Tuning a minibinder against Methanolacinia acylphosphatase

The starting design is an 84-residue minibinder that sits against a mostly loop-built, arginine-rich face of an acylphosphatase from Methanolacinia. All the structures and outcomes described here are computed predictions, and none comes from an experiment.

Target sequence: MAMAQDTDASGITEEQTPRLKTIEAYVTGKVQGVGFRACVRRIASQLSITGEVMNLEDGRVCIRASGDDIIIDKFLSSLQECPRAHIRDIDIYEKEPMDYEDFEIVRVY

Starting binder sequence: QLKNLKPKERVIFPLPPEGMSEEEALKESKKLPKPYLVIEENLGGDFIVIKYKGKRYHARITEDLDPENGSVEILVDILEEVPQ

Predicted structure:
Amino acid sequence: MAMAQDTDASGITEEQTPRLKTIEAYVTGKVQGVGFRACVRRIASQLSITGEVMNLEDGRVCIRASGDDIIIDKFLSSLQECPRAHIRDIDIYEKEPMDYEDFEIVRVY
Amino acid sequence: QLKNLKPKERVIFPLPPEGMSEEEALKESKKLPKPYLVIEENLGGDFIVIKYKGKRYHARITEDLDPENGSVEILVDILEEVPQ
């Protein structure tokens, strides 16, 4: 049981570099045809979140968002403020960090 | 397929304010330089059925603009008329 714990103290500071987090979120509700993607892009730009948003054929909206982990949480909570939209559910998946140049609305056609 | 159709027309529509009904949006549109977008059906993705000039059309969204922070404007390709 000797020698077990000396390395634990140093690991905390190393894990805060980098802080980039990437999520993929699937939004269900009244979210297409109501200006929701434009609202998502506006909020992302205000928070310096990069990524993309698209309308899916099944009626959901997919959001890929990269940024600081604390800011990602604020971004997600702010989506409830989008006018005309009514969010029923958000399924969130953490992804390997990715760099995006900007935040764009992407089209499937 | 709708994605392969050439548009008959390309139009910029403002979205109606939150809470405005379809009937109210059509009525208010007569007073405006740009009529509100009135979506009768969301087909999924960027494809919609809209009411335009008294008829129903397949249409697709090509741009989403927010020039005044919440005053969303949608650039739409008007495709083929929906059969009655």

Along the charged part of the interface, binder D46 and D64 each form salt bridges with target R37 and R107, and binder D66 pairs with target R42. The binder loop at G45 makes backbone hydrogen bonds to target Q32, N55 and L56. The target's C-terminal tail lies against the binder's strands, where the backbones of I61 and T62 bond to target Y109 and R107, and F47 and R60 touch the Y109 residue. Elsewhere, binder L15 rests against target V34 and R84, E18 lies beside target P83 and R84, and I39, N42 and V72 cover the target stretch from Q32 to A38.

Each mutant is built on, and compared with, the best design so far, which I call the template. At first this is the starting design.

Mutant 1. With I61Y, predicted affinity is much lower. In the template, this strand residue contributes only a backbone hydrogen bond to target Y109. The tyrosine keeps that bond, reaches target G33 and hydrogen-bonds to its backbone, which looks like a gain locally. However, binder D46 loses its salt bridge to target R107, G45 loses its bond to target Q32, and V72 comes away from target G35. The ring probably needs more room than the site offers and shifts the surrounding interface.

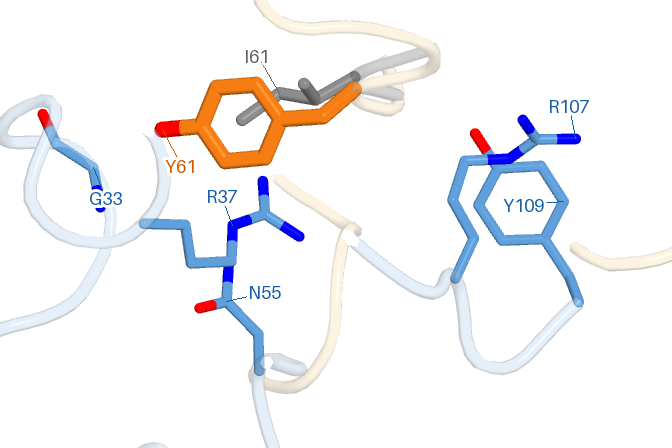
Close-up of I61Y near target G33, R37, N55, R107 and Y109, with the old side chain in gray, the new one in orange and the target's residues in blue. Here and below, any dashes link polar atoms that lie close in one sampled model; a bond that most other predictions lack is treated as absent in the text.

Mutant 2. The pair I74L and L75E gives higher predicted affinity. Both positions are on the binder's fifth strand, and neither makes lasting contact with the target before or after. What appears instead is a salt bridge elsewhere, between binder E63 and target R107. The effect may be indirect, through the way the sheet settles or through extra negative charge on a binder that faces many arginines. The two mutations cannot be separated here, and both go into the new template.

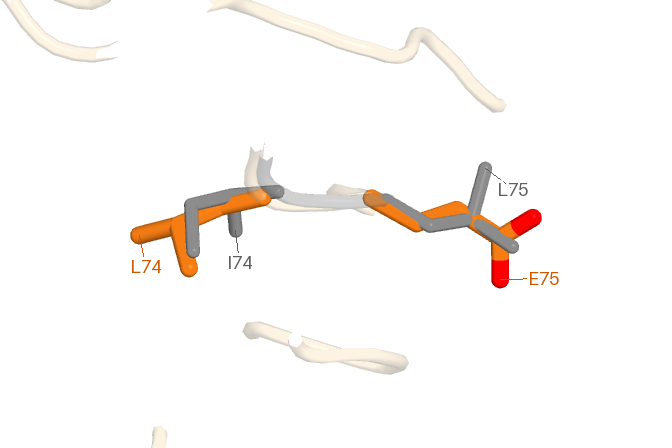
Close-up of I74L and L75E, with no target residue near enough to be drawn.

Mutant 3. K51T leaves predicted affinity essentially unchanged. Neither the lysine nor the threonine at this third-strand position engages the target. Threonine generally suits a strand, and the swap removes a positive charge, but neither property makes an evident difference this far from the interface. The template keeps K51.

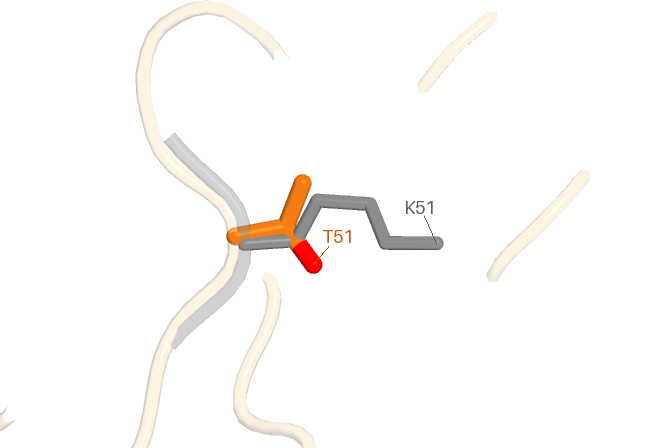
Close-up of K51T, which has no target residue close enough to show.

Mutant 4. Combining L15K with I61G makes predicted affinity far lower. The model no longer places the binder reliably, so we can reason only from the old contacts. L15 lies against target V34 and R84, and a lysine would bring positive charge next to that arginine while offering the valine a poorer partner. Glycine could still make the backbone bond from position 61 to target Y109, but it tends to destabilize strands. Either mutation, or both, could be responsible.

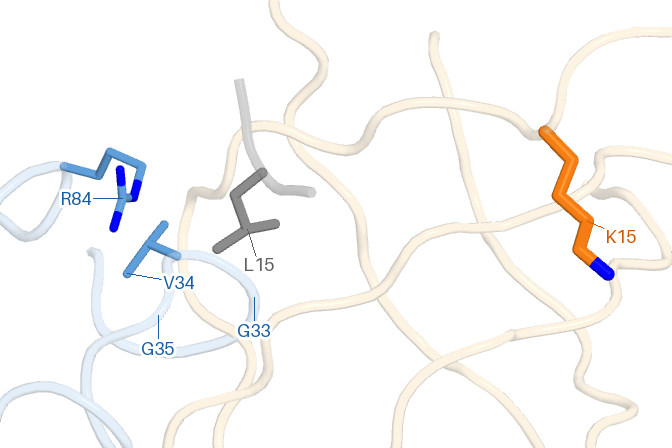
Close-up of L15K, overlaid on the template's pose, with target G33, V34, G35 and R84.

Mutant 5. Predicted affinity is lower for L15V. The valine still touches target V34 and R84, as the leucine does. Further off, binder N42 loses its close contact with target Q32, while D46 picks up a hydrogen bond to target N55. My inference is that the shorter, beta-branched side chain fills the space less well and lets the binder settle a little differently. Being hydrophobic does not appear to be enough at this loop position.

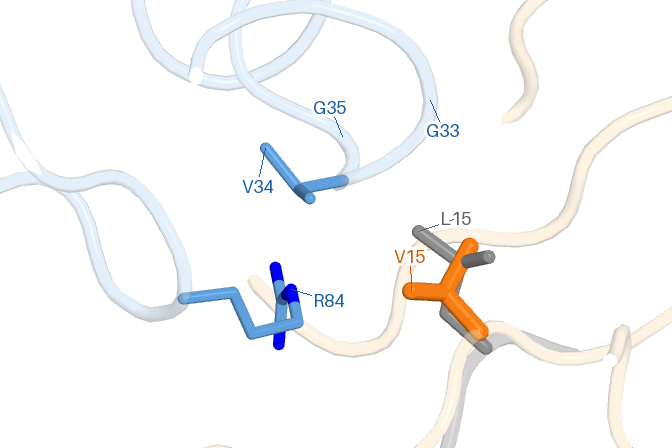
Close-up of L15V beside target G33, V34, G35 and R84.

Mutant 6. For D46R, predicted affinity is drastically lower, and no dependable binding geometry emerges. The template's aspartate pairs with target R37 and R107 and fits against R107 and Y109. An arginine removes those salt bridges and would put a long, positive side chain among other positive ones, so repulsion and crowding are both plausible. Because this is a single mutation, the loss can be assigned to position 46.

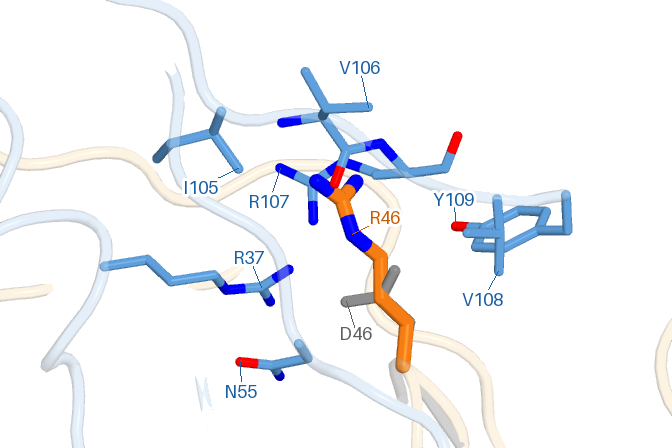
Close-up of D46R, superimposed on the template's pose, among target residues including R37, N55, R107 and Y109.

Mutant 7. E18R together with D64K yields much lower predicted affinity. In the template, E18 lies along target R84 and hydrogen-bonds to its backbone. D64 bridges to target R37 and R107, bonds through its backbone to target R41 and touches target I105. The mutant's placement is too uncertain to read contacts from. Both mutations reverse a charge next to target arginines, which probably turns attraction into repulsion, although their shares are unknown.

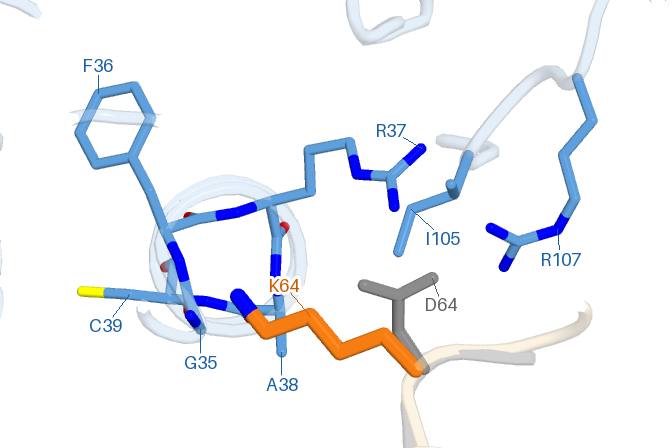
Close-up of D64K, laid onto the template's pose, with nearby target residues including R37, A38, I105 and R107.

Mutant 8. The mutations N42Y and G45S result in far lower predicted affinity. Y42 still touches target Q32 but lacks the asparagine's hydrogen bond to that residue's backbone. S45 retains the backbone bonds to target N55 and L56 and adds a bond to the backbone of target E57, but it too gives up its bond to Q32. Binder D46 gains a bond to target N55. Weaker anchoring of Q32 may contribute, yet these modest changes do not clearly explain so large a drop, and neither mutation can be singled out.

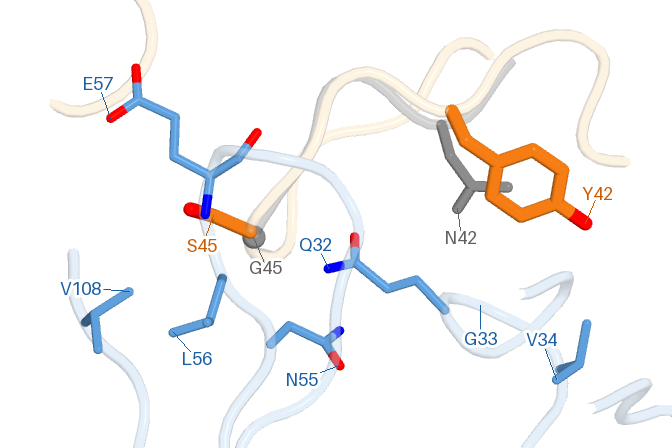
Close-up of N42Y and G45S with target residues including Q32, N55, L56 and E57.

Mutant 9. When L15R is paired with D46N, predicted affinity is again much lower, and the model cannot settle on a complex. Asparagine is nearly the shape of aspartate, but without the charge it cannot form the salt bridges to target R37 and R107. Meanwhile, arginine at 15 would replace a hydrophobic contact with target V34 by a positive group near target R84. The result fits a need for charge at 46 but does not isolate it, since even the mild L15V is unfavorable.

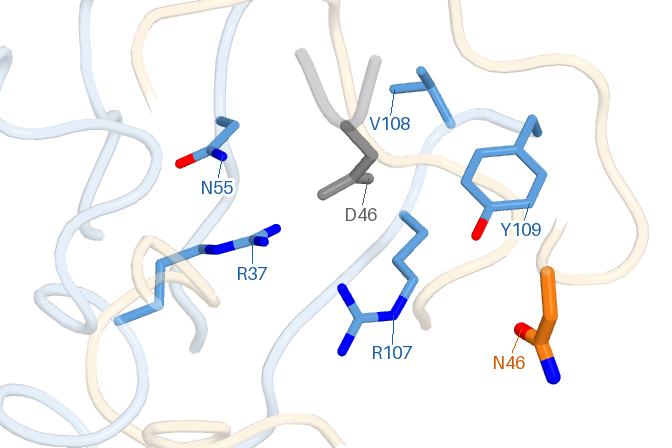
Close-up of D46N, placed on the template's pose, with target R37, N55, R107, V108 and Y109.

Mutant 10. E18Y with D64Q has sharply lower predicted affinity, with no trustworthy pose to inspect. These are the positions changed in mutant 7, now made neutral instead of positive. Glutamine can hydrogen-bond but cannot replace the salt bridges from D64 to target R37 and R107, and tyrosine removes the acid beside target R84. Repulsion from added positive charge is therefore not needed to explain a large loss. Removing the acids may suffice, though the larger side chains could also fit badly.

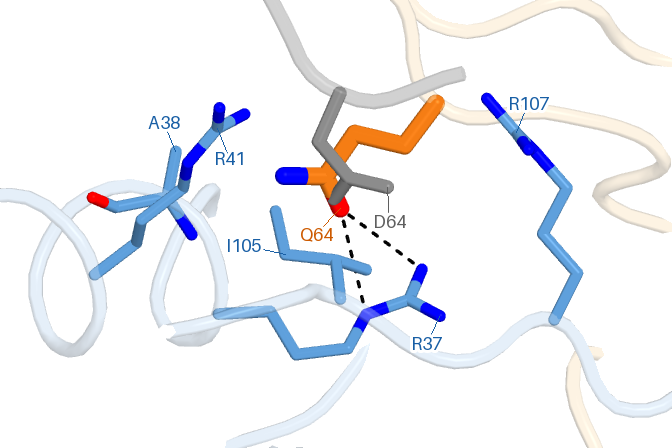
Close-up of D64Q near target R37, A38, R41, I105 and R107.

Mutant 11. G45Y comes out with higher predicted affinity. The glycine offers only backbone bonds, to target Q32, N55 and L56. The tyrosine preserves those to N55 and L56 and lays its side chain against target L56, E57, V108 and Y109, while binder K3 also comes into contact with target Y109. The ring seems to fill an empty space between the target's L56 region and its tail. That apparently outweighs losing the bond from 45 to Q32 and the salt bridge from binder E63 to target R107. G45Y joins I74L and L75E in the template.

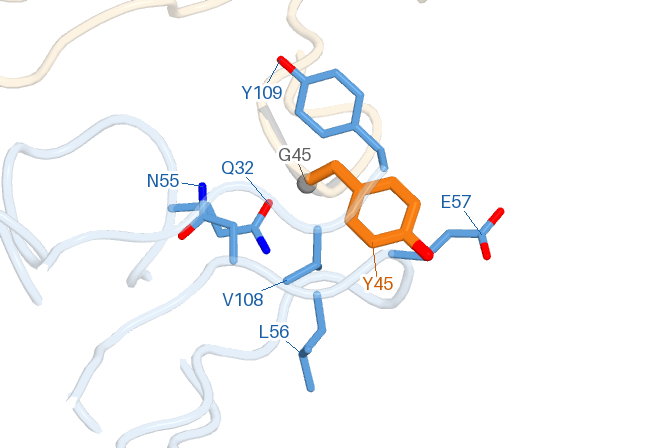
Close-up of G45Y with target Q32, N55, L56, E57, V108 and Y109.

Mutant 12. With L15Y, predicted affinity is lower. The tyrosine keeps the leucine's contacts with target V34 and R84, extends to target G33 and G35, and hydrogen-bonds to the G35 backbone. Binder D46 also gains a bond to the backbone of target V108. These additions do not explain the decline. Since valine is also unfavorable here, the site may simply match leucine's size and shape better than a smaller or larger residue.

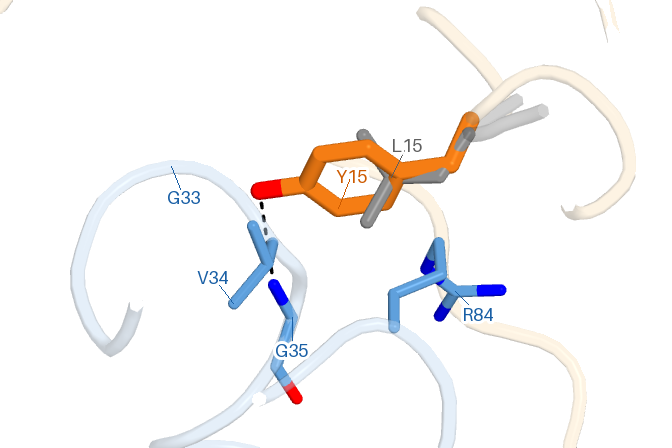
Close-up of L15Y against target G33, V34, G35 and R84.

Mutant 13. Predicted affinity is far lower with D46S and R60Y, and the binder's position on the target becomes uncertain. Serine is short and neutral, so it cannot reproduce the aspartate's pairing with target R37 and R107. R60 lies against target Y109, where a rigid ring may fit differently from a flexible chain. The loss of D46 is a likely contributor, given the other mutants at that position, but R60Y has no separate test.

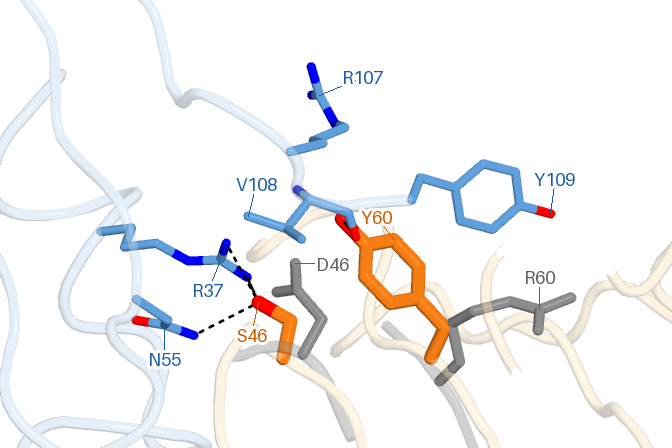
Close-up of D46S and R60Y with target R37, N55, R107, V108 and Y109.

Mutant 14. T62Y brings much lower predicted affinity. The backbone bond from this strand position to target R107 survives, and the ring finds no new partner. The changes are remote: binder N42 lets go of target Q32, and E18 no longer lies against target R84. New hydrogen bonds link binder P16 to target R84, E18 to target H86 and D46 to target N55. The pattern suggests that the binder shifts, perhaps because threonine supports the strand better, but the contacts alone leave the size of the loss unexplained.

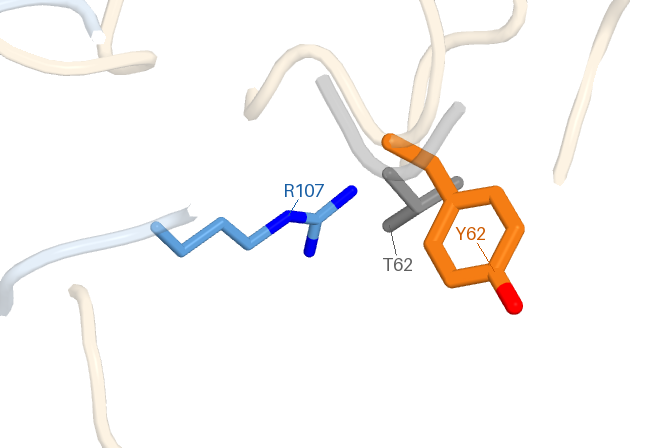
Close-up of T62Y next to target R107.

Mutant 15. Y45F gives about the same predicted affinity as the template. Phenylalanine makes the same backbone bonds to target N55 and L56 and covers the same surface on target L56, E57, V108 and Y109. The tyrosine's hydroxyl therefore appears dispensable, with the ring doing the useful work. As there is no clear gain, Y45 stays.

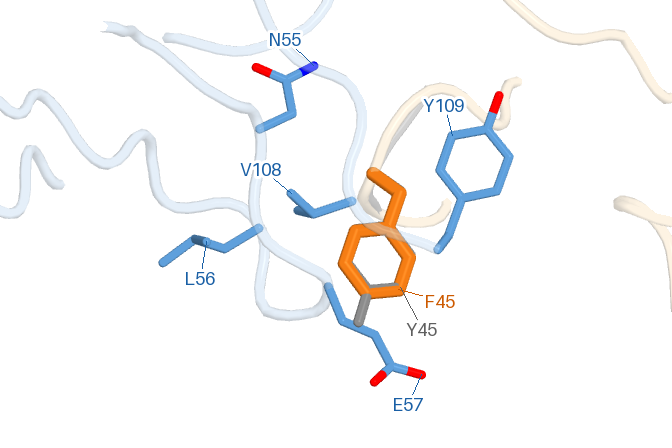
Close-up of Y45F with target N55, L56, E57, V108 and Y109.

Mutant 16. For Y45A, predicted affinity is lower. Alanine keeps the backbone bond to target L56 and a contact with E57, but loses the bond to N55 and the ring's fit against L56, V108 and Y109. Binder K3 also leaves target Y109, and a new bond from binder D46 to target N55 evidently does not compensate. Together with the phenylalanine result, this supports the idea that position 45 benefits from a side chain large enough to reach the target's tail.

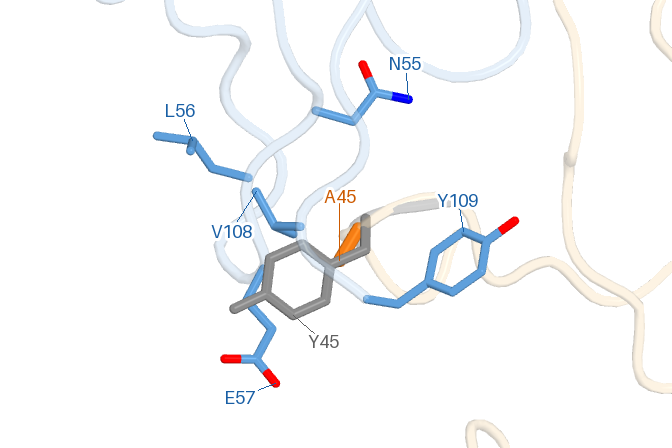
Close-up of Y45A beside target N55, L56, E57, V108 and Y109.

The best design overall is mutant 11, which carries G45Y, I74L and L75E. Its predicted affinity is much higher than that of the starting design, and its interface is modelled with confidence.

Final binder sequence: QLKNLKPKERVIFPLPPEGMSEEEALKESKKLPKPYLVIEENLGYDFIVIKYKGKRYHARITEDLDPENGSVELEVDILEEVPQ

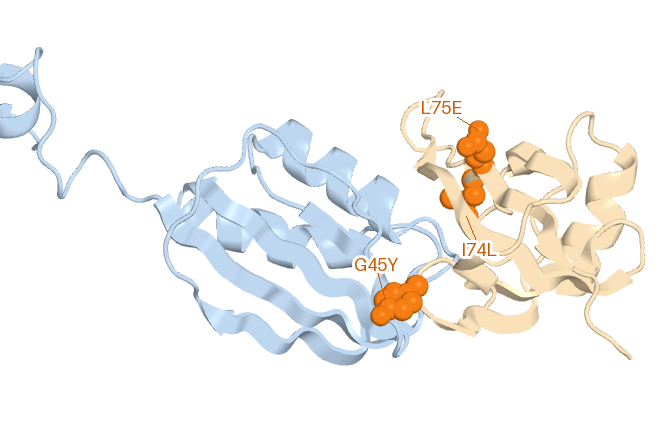
The whole final complex, with the target in pale blue, the binder in pale orange and the side chains that differ from the start as orange spheres.

What this target appears to want is negative charge against its arginines, with a well-fitted ring alongside. The predictions favor aspartates at binder positions 46 and 64, facing target R37 and R107, and glutamate at 18 beside target R84. The evidence is most direct for D46, since D64 and E18 are only changed together. Binder D66 also pairs with target R42, but is untested. At 45, the predictions favor tyrosine or phenylalanine reaching target L56, E57, V108 and Y109 while the backbone stays bonded to N55 and L56. At 15, leucine suits target V34 and R84 better than valine or tyrosine.

The predictions also favor keeping I61 and T62, retaining the L74 and E75 pair away from the interface, and, more tentatively, keeping N42 against target Q32. They argue against neutralizing or reversing the interface acids, adding positive side chains near the target's arginines, and putting tyrosine at 61 or 62. Extra contacts alone are a poor guide: tyrosine adds them at 15, 45 and 61, yet predicted affinity is higher only at 45, where the ring seems to find room without disturbing the central aspartates.